# Shaping a minibinder against allophanate hydrolase

The target is an allophanate hydrolase protein from Salinisphaera, possibly a single domain of it.

Target sequence: MVTAKTTAFFICGSALSGQPDHHTLGEARFVKAVRTAALYRLYDANDGWHPAIRPAQAGETGIAIPGEVYALSEAQLVALLASEPPDLVRSSVALDNGETITAMLCPQATIDEKGWPDISHYDGWAAYKAAPHNDAGDTMP

Starting binder, 71 residues: SYKGLTVEEVREVVEKYLPDYRLIQVKDVLGIFDPDGELLFMGNVNIPKQYDRFLKELEELVEREQRRAAQ

Computed backbone of the complex, before any changes:
């Protein structure tokens, strides 16, 4: 019997449960709901299409970003990474329990170049998307 | 030089020179995993910039592993 290898992967944006791209996880196993350590900033990328997160800089207040952990097979990991926006980079985040886990981050230079708004005052991507008429991806007046 | 290898030729290279590594294919995307299960690099075979980079990374990996085996 061959034991399948898996990668624990932190999801905090459009692939979350209840979000539009959840299907891109396929049959990946949900492990747990978690928060990052309070070390990150959250941005609205491409007018509400997906989040971008980065480490907080020295002197900057970080937030704990809520998300979900999935156990990905090798094929599921390749499929997920192939579906990710090109501006995001595979890296890792610290969870609030001290564990380090694979996650997509965005370089600060990319966020600055694109001019994406900081939405760290919301408690994560789901809360941001649920806000009525404040959704950056919804341009209706 | 690995430039221009077909997917089947890539599979043969991995089987011959990287027996402890894994080649994973999802549709047009290839990925190489190391013996510890870490994804090292990947690329879409139908996107020339990605596939050329993938083949270069594969060639460099094989050369590194051959040097280690010779020491």
């Amino acid at each position: 019997m061959v034991t399948a290898k898996t990668t624990a992967f932190f999801i905090c944006g459009s692939a979350l449960s209840g979000q539009p791209d959840h299907h891109t996880l396929g049959e990946a196993r949900f492990v747990k709901a978690v928060r990052t350590a309070a070390l990150y900033r959250l941005y609205d990328a491409n007018d509400g299409w997906h989040p971008a997160i980065r480490p907080a800089q020295a002197g900057e207040t970080g937030i704990a970003i809520p998300g979900e952990v999935y156990a990905l097979s090798e094929a599921q990991l390749v499929a997920l990474l192939a579906s990710e926006p090109p501006d995001l980079v595979r890296s890792s985040v610290a969870l609030d329990n001290g564990e380090t886990i694979t996650a997509m981050l965005c370089p600060q230079a990319t966020i600055d170049e694109k001019g994406w708004p900081d939405i760290s005052h919301y408690d994560g991507w789901a809360a941001y998307k649920a806000a009525p008429h404040n959704d950056a991806g919804d341009t209706m007046p | 030089s690995y430039k221009g290898l077909t997917v089947e030729e890539v599979r043969e290279v991995v089987e011959k020179y990287l027996p402890d590594y894994r080649l994973i294919q999802v549709k047009d995307v290839l990925g190489i995993f190391d013996p510890d299960g870490e994804l090292l690099f990947m690329g879409n075979v139908n996107i020339p910039k990605q596939y050329d980079r993938f083949l270069k990374e594969l060639e460099e990996l094989v050369e590194r592993e051959q040097r280690r085996a010779a020491q």

The target's site centres on a helix bearing Glu74, Ala75, Leu77, Val78, Ala79, Leu81 and Ala82. Around it lie Thr7 on a strand and Lys5, Pro86 and Arg90 in loops.

All structures and outcomes here are computed predictions, not experimental measurements. Each trial changes the current lead, at first the starting binder, and is judged against it.

## Trial 1: F33K

What happens when Phe33, on the binder's second strand, becomes lysine?

Result: Predicted affinity is far lower. The phenylalanine rests against the target's Glu74, Leu77 and Val78, whereas the variant cannot be placed reliably. Lysine might pair with Glu74, but it is probably a poor cover for the two hydrophobic residues.

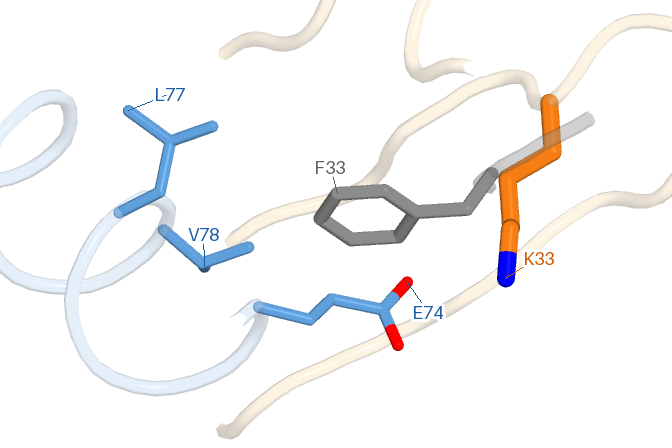
F33K beside the target's Glu74, Leu77 and Val78, with the old side chain gray, the new one orange and target residues blue. The close-ups each come from a single predicted structure, whose polar contacts are dashed; a bond that most other predictions lack is treated as absent in the text.

## Trial 2: G37Y

How does tyrosine fare in place of the binder's loop residue Gly37?

Result: The modelled interaction is about as strong as before. Glycine only grazes the target's Lys5, Thr7 and Glu74. Tyrosine lies against Lys5, apparently to little benefit, so glycine stays.

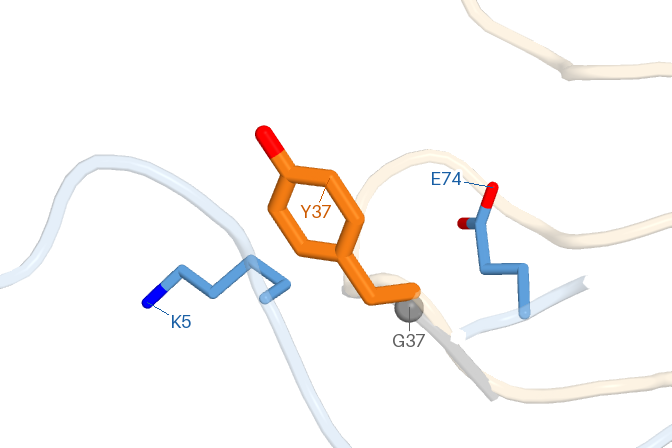
G37Y with the target's Lys5 and Glu74.

## Trial 3: G31L

What if Gly31, on the binder's second strand, becomes leucine?

Result: The modelled interaction gets much weaker. Glycine just brushes the target's Val78, and with leucine no dependable bound arrangement emerges. The strand may sit too close to the helix to admit this side chain.

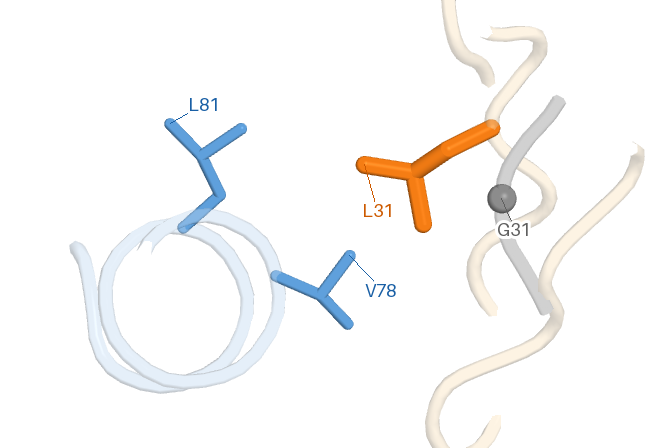
G31L with the target's Val78 and Leu81.

## Trial 4: V26Y

What does tyrosine do at Val26, on the binder's first strand?

Result: This variant has far lower predicted affinity. Valine nestles against the target's Ala75, Val78 and Ala79, while the tyrosine version finds no convincing placement. The ring is probably too large for the space.

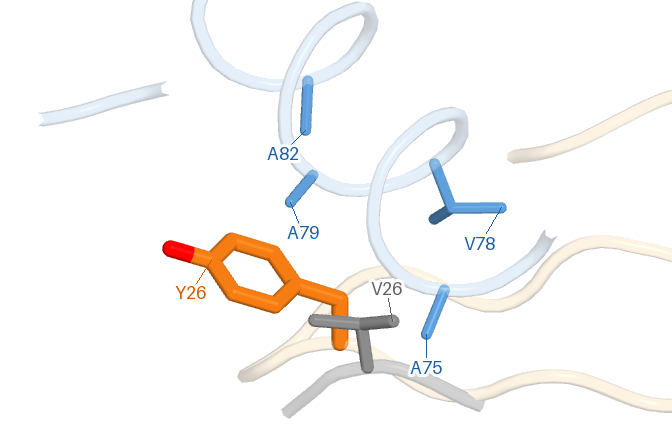
V26Y with the target's Ala75, Val78, Ala79 and Ala82.

## Trial 5: R22W

Arg22, on the binder's first strand, lies against the target's Glu74 and forms a salt bridge with it. How does tryptophan compare?

Result: Predicted affinity is lower. Tryptophan still touches Glu74, with a hydrogen bond replacing the salt bridge. The binder's Glu38 gains a salt bridge to the target's Lys5, and its Leu39 reaches Val78. However, binder Ile24, Phe33 and Leu39 lose their packing against Glu74, Leu77 and Arg90 respectively, suggesting that the bulky ring unsettles the interface.

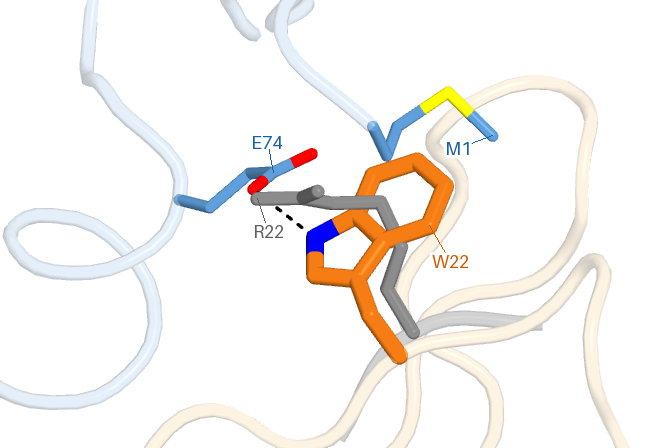
R22W with the target's Met1 and Glu74.

## Trial 6: R22H

And what about histidine at the same position?

Result: The modelled interaction gets stronger. Histidine also touches the target's Glu74 and trades the salt bridge for a hydrogen bond, and binder Glu38 again pairs with target Lys5. This time the neighbouring contacts survive, plausibly because the ring is smaller. The R22H design becomes the current lead.

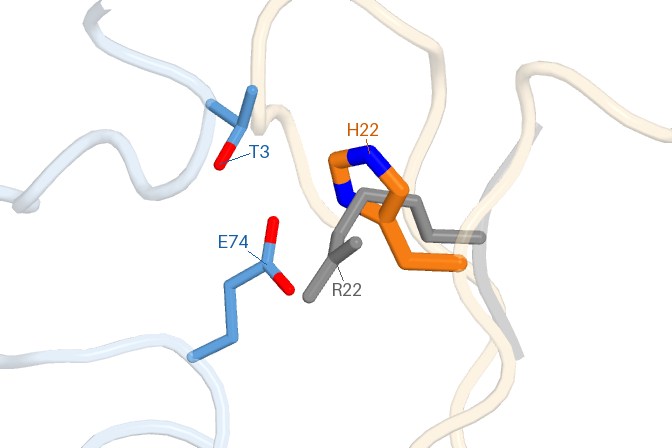
R22H with the target's Thr3 and Glu74.

## Trial 7: M42E

What follows when Met42, on the binder's third strand, becomes glutamate?

Result: Predicted affinity is higher. Methionine contacts the target's Leu81 and Ala82. Glutamate keeps Leu81 and gives up Ala82, but lies against Arg90 and forms a salt bridge with it. That pairing seems to outweigh the losses, which include binder Val26's contact with Ala75. The current lead now carries R22H/M42E.

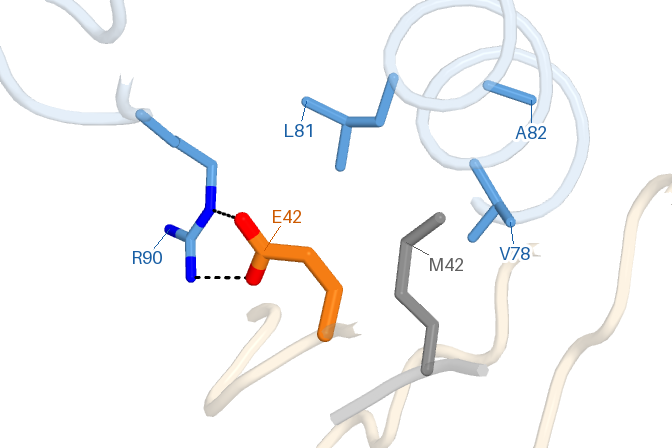
M42E with the target's Val78, Leu81, Ala82 and Arg90.

## Trial 8: E42F

How does phenylalanine compare with that glutamate?

Result: The modelled interaction gets weaker. The ring still meets the target's Leu81 and Arg90 but cannot form the salt bridge. With the same neighbours touched, the missing charge is the likely cause.

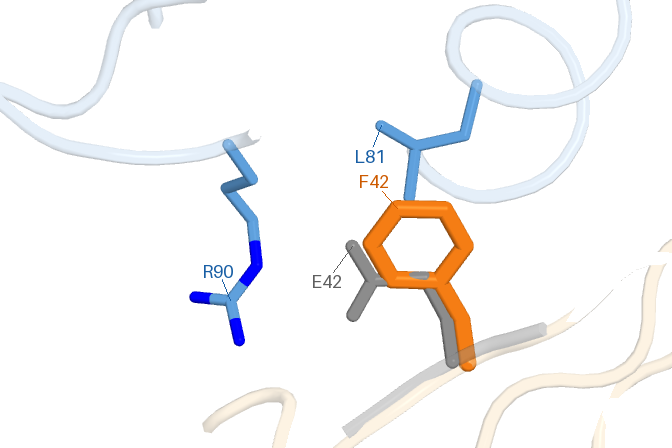
E42F with the target's Leu81 and Arg90.

## Trial 9: E42R

What if the binder's Glu42 becomes arginine?

Result: Predicted affinity is much lower. Where glutamate contacts the target's Leu81 and pairs with Arg90, arginine leaves the binder without a credible bound position. Repulsion from Arg90 would fit the whole series: negative does best here, neutral less well and positive worst.

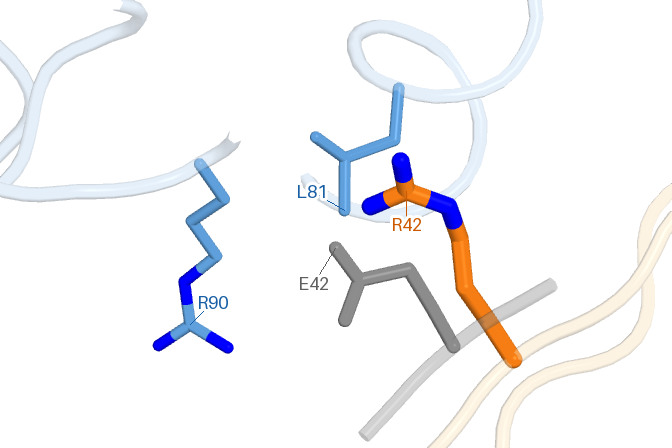
E42R with the target's Leu81 and Arg90.

## Trial 10: F33H

What does histidine do in place of the binder's Phe33?

Result: The modelled interaction becomes far weaker. No trustworthy complex emerges to replace phenylalanine's packing on the target's Glu74, Leu77 and Val78. Histidine is aromatic but smaller and more polar. Together with lysine, it suggests that this position needs a broad hydrophobic face.

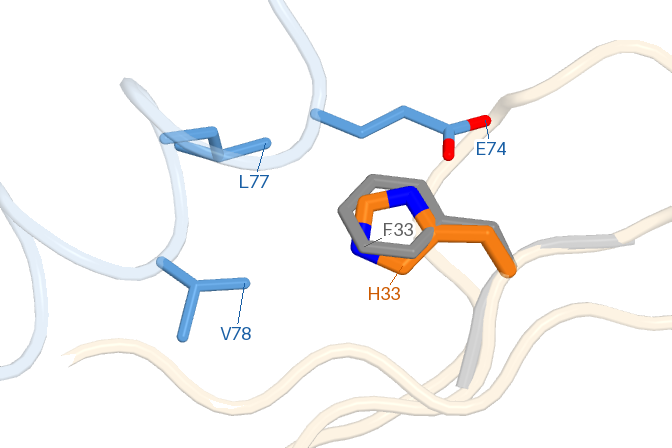
F33H, overlaid on the earlier design's pose, with the target's Glu74, Leu77 and Val78.

## Trial 11: G37W

How does the binder's loop respond to tryptophan at Gly37?

Result: Predicted affinity drops a long way. Glycine lightly touches the target's Lys5, Thr7 and Glu74, while the variant's placement is uncertain. Tyrosine was tolerated, so glycine itself seems dispensable. The larger double ring may not fit, although the lead has also changed since that trial.

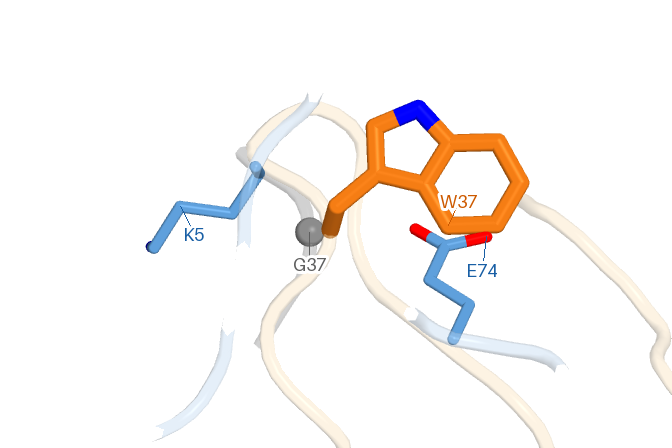
G37W, overlaid on the earlier design's pose, with the target's Lys5 and Glu74.

## Trial 12: G31Y

What comes of putting tyrosine at the binder's Gly31?

Result: Far lower affinity is predicted. Glycine's faint contact with the target's Val78 gives way to a complex that cannot be modelled with confidence. Aliphatic leucine and aromatic tyrosine fare alike, which points to a lack of room.

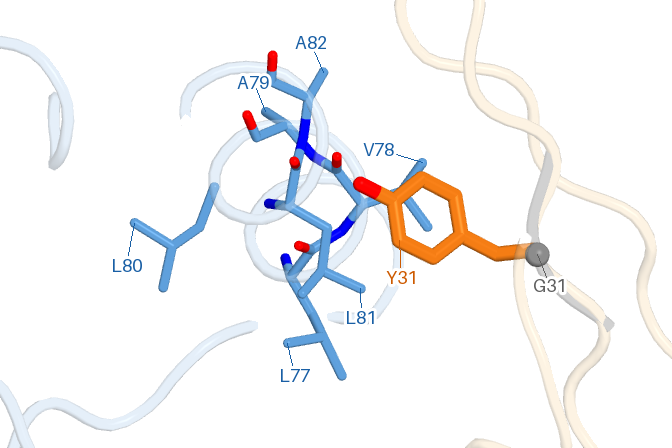
G31Y, overlaid on the earlier design's pose, with the target's helix from Leu77 to Ala82.

## Trial 13: I24F

What happens when Ile24, on the binder's first strand, becomes phenylalanine?

Result: The modelled interaction gets much weaker. Both side chains touch the target's Glu74, Ala75 and Val78, so the contacts do not explain the drop. The rigid ring may simply fit less well.

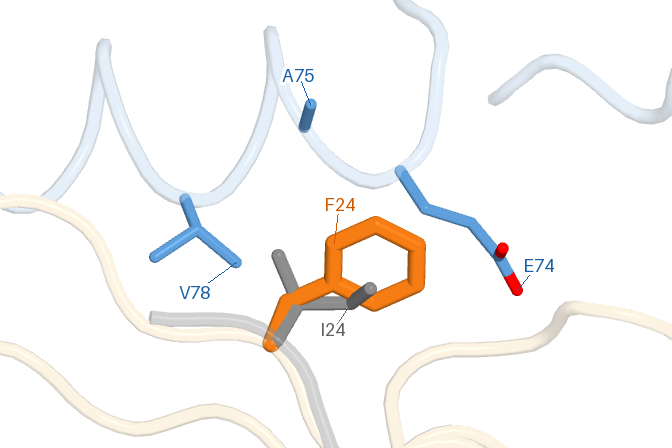
I24F with the target's Glu74, Ala75 and Val78.

## Trial 14: V26A

What is the effect of trimming the binder's Val26 to alanine?

Result: Predicted affinity is essentially unchanged. Alanine keeps valine's contacts with the target's Val78 and Ala79, though binder Ile24 loses Ala75. This position seems to accept shrinking far more readily than growth to tyrosine. The current lead keeps valine.

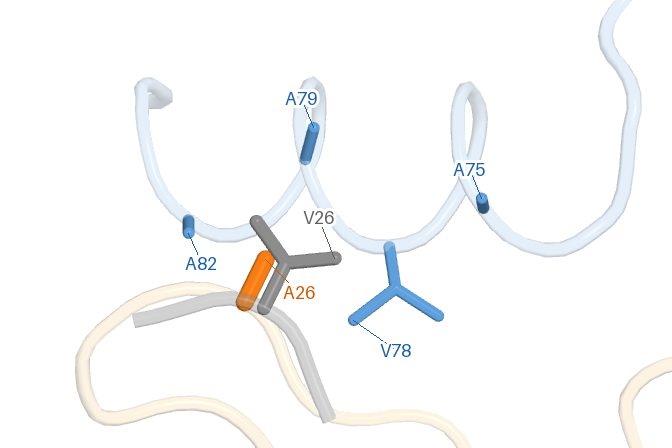
V26A with the target's Ala75, Val78, Ala79 and Ala82.

## Trial 15: Q25W

How does tryptophan fare at Gln25, on the binder's first strand?

Result: The modelled interaction holds about level. Glutamine skims the target's Val78, and tryptophan makes no lasting contact, though binder Lys27 now reaches Ala82. The side chain probably points away from the helix. The change is not kept.

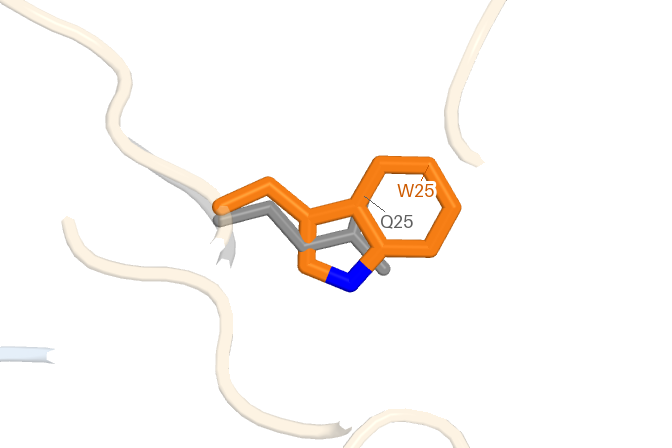
Q25W, with no target residue near enough to be drawn.

## Trial 16: I24L

What if the binder's Ile24 becomes its isomer, leucine?

Result: Predicted affinity is lower. Leucine still meets the target's Glu74, Ala75 and Val78, but binder His22 no longer packs against Glu74, nor Phe33 against Leu77. Since phenylalanine also falls short, isoleucine's branch near the backbone may matter for seating this strand.

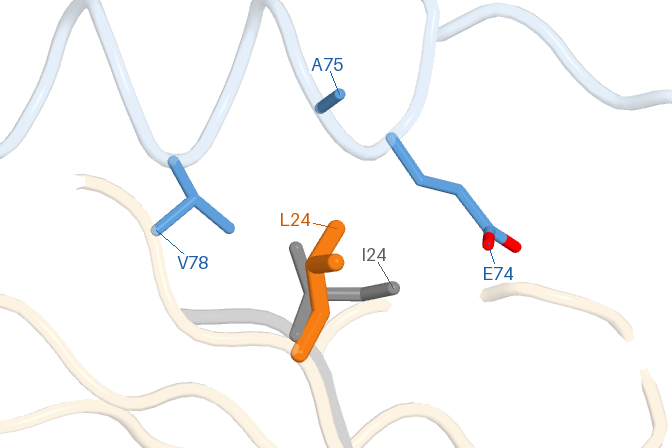
I24L with the target's Glu74, Ala75 and Val78.

## The final design

The best design carries R22H/M42E. Its predicted affinity is far higher than that of the starting binder, and its interface is modelled with confidence.

Final sequence: SYKGLTVEEVREVVEKYLPDYHLIQVKDVLGIFDPDGELLFEGNVNIPKQYDRFLKELEELVEREQRRAAQ

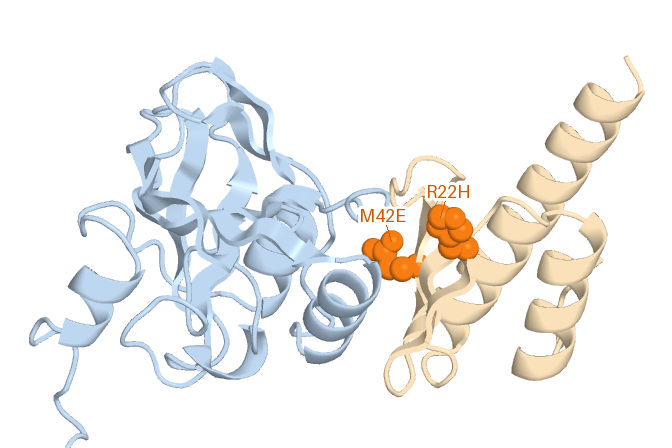
The final complex, with the target pale blue, the binder pale orange and the side chains that differ from the start as orange spheres.

## What does this target want from a binder?

The predictions favor a close hydrophobic fit over the target's helix. Binder Ile24, Val26, Val29 and Phe33 gather around Val78, while Leu39 covers Leu77 and touches Arg90. Among the residues tried, isoleucine suits position 24 and phenylalanine position 33. Position 26 does best with a small side chain, and position 31 with glycine.

Around this core, they favor well-matched polar partners: a compact hydrogen-bonding histidine at 22 for the target's Glu74, and glutamate at 42 for its Arg90. Binder Glu38 also pairs with Lys5, though it is never varied.

They disfavor bulk at binder positions 26 and 31, leucine or phenylalanine at 24, polar replacements at 33, tryptophan at 22 or 37, and the loss or especially the reversal of the negative charge at 42.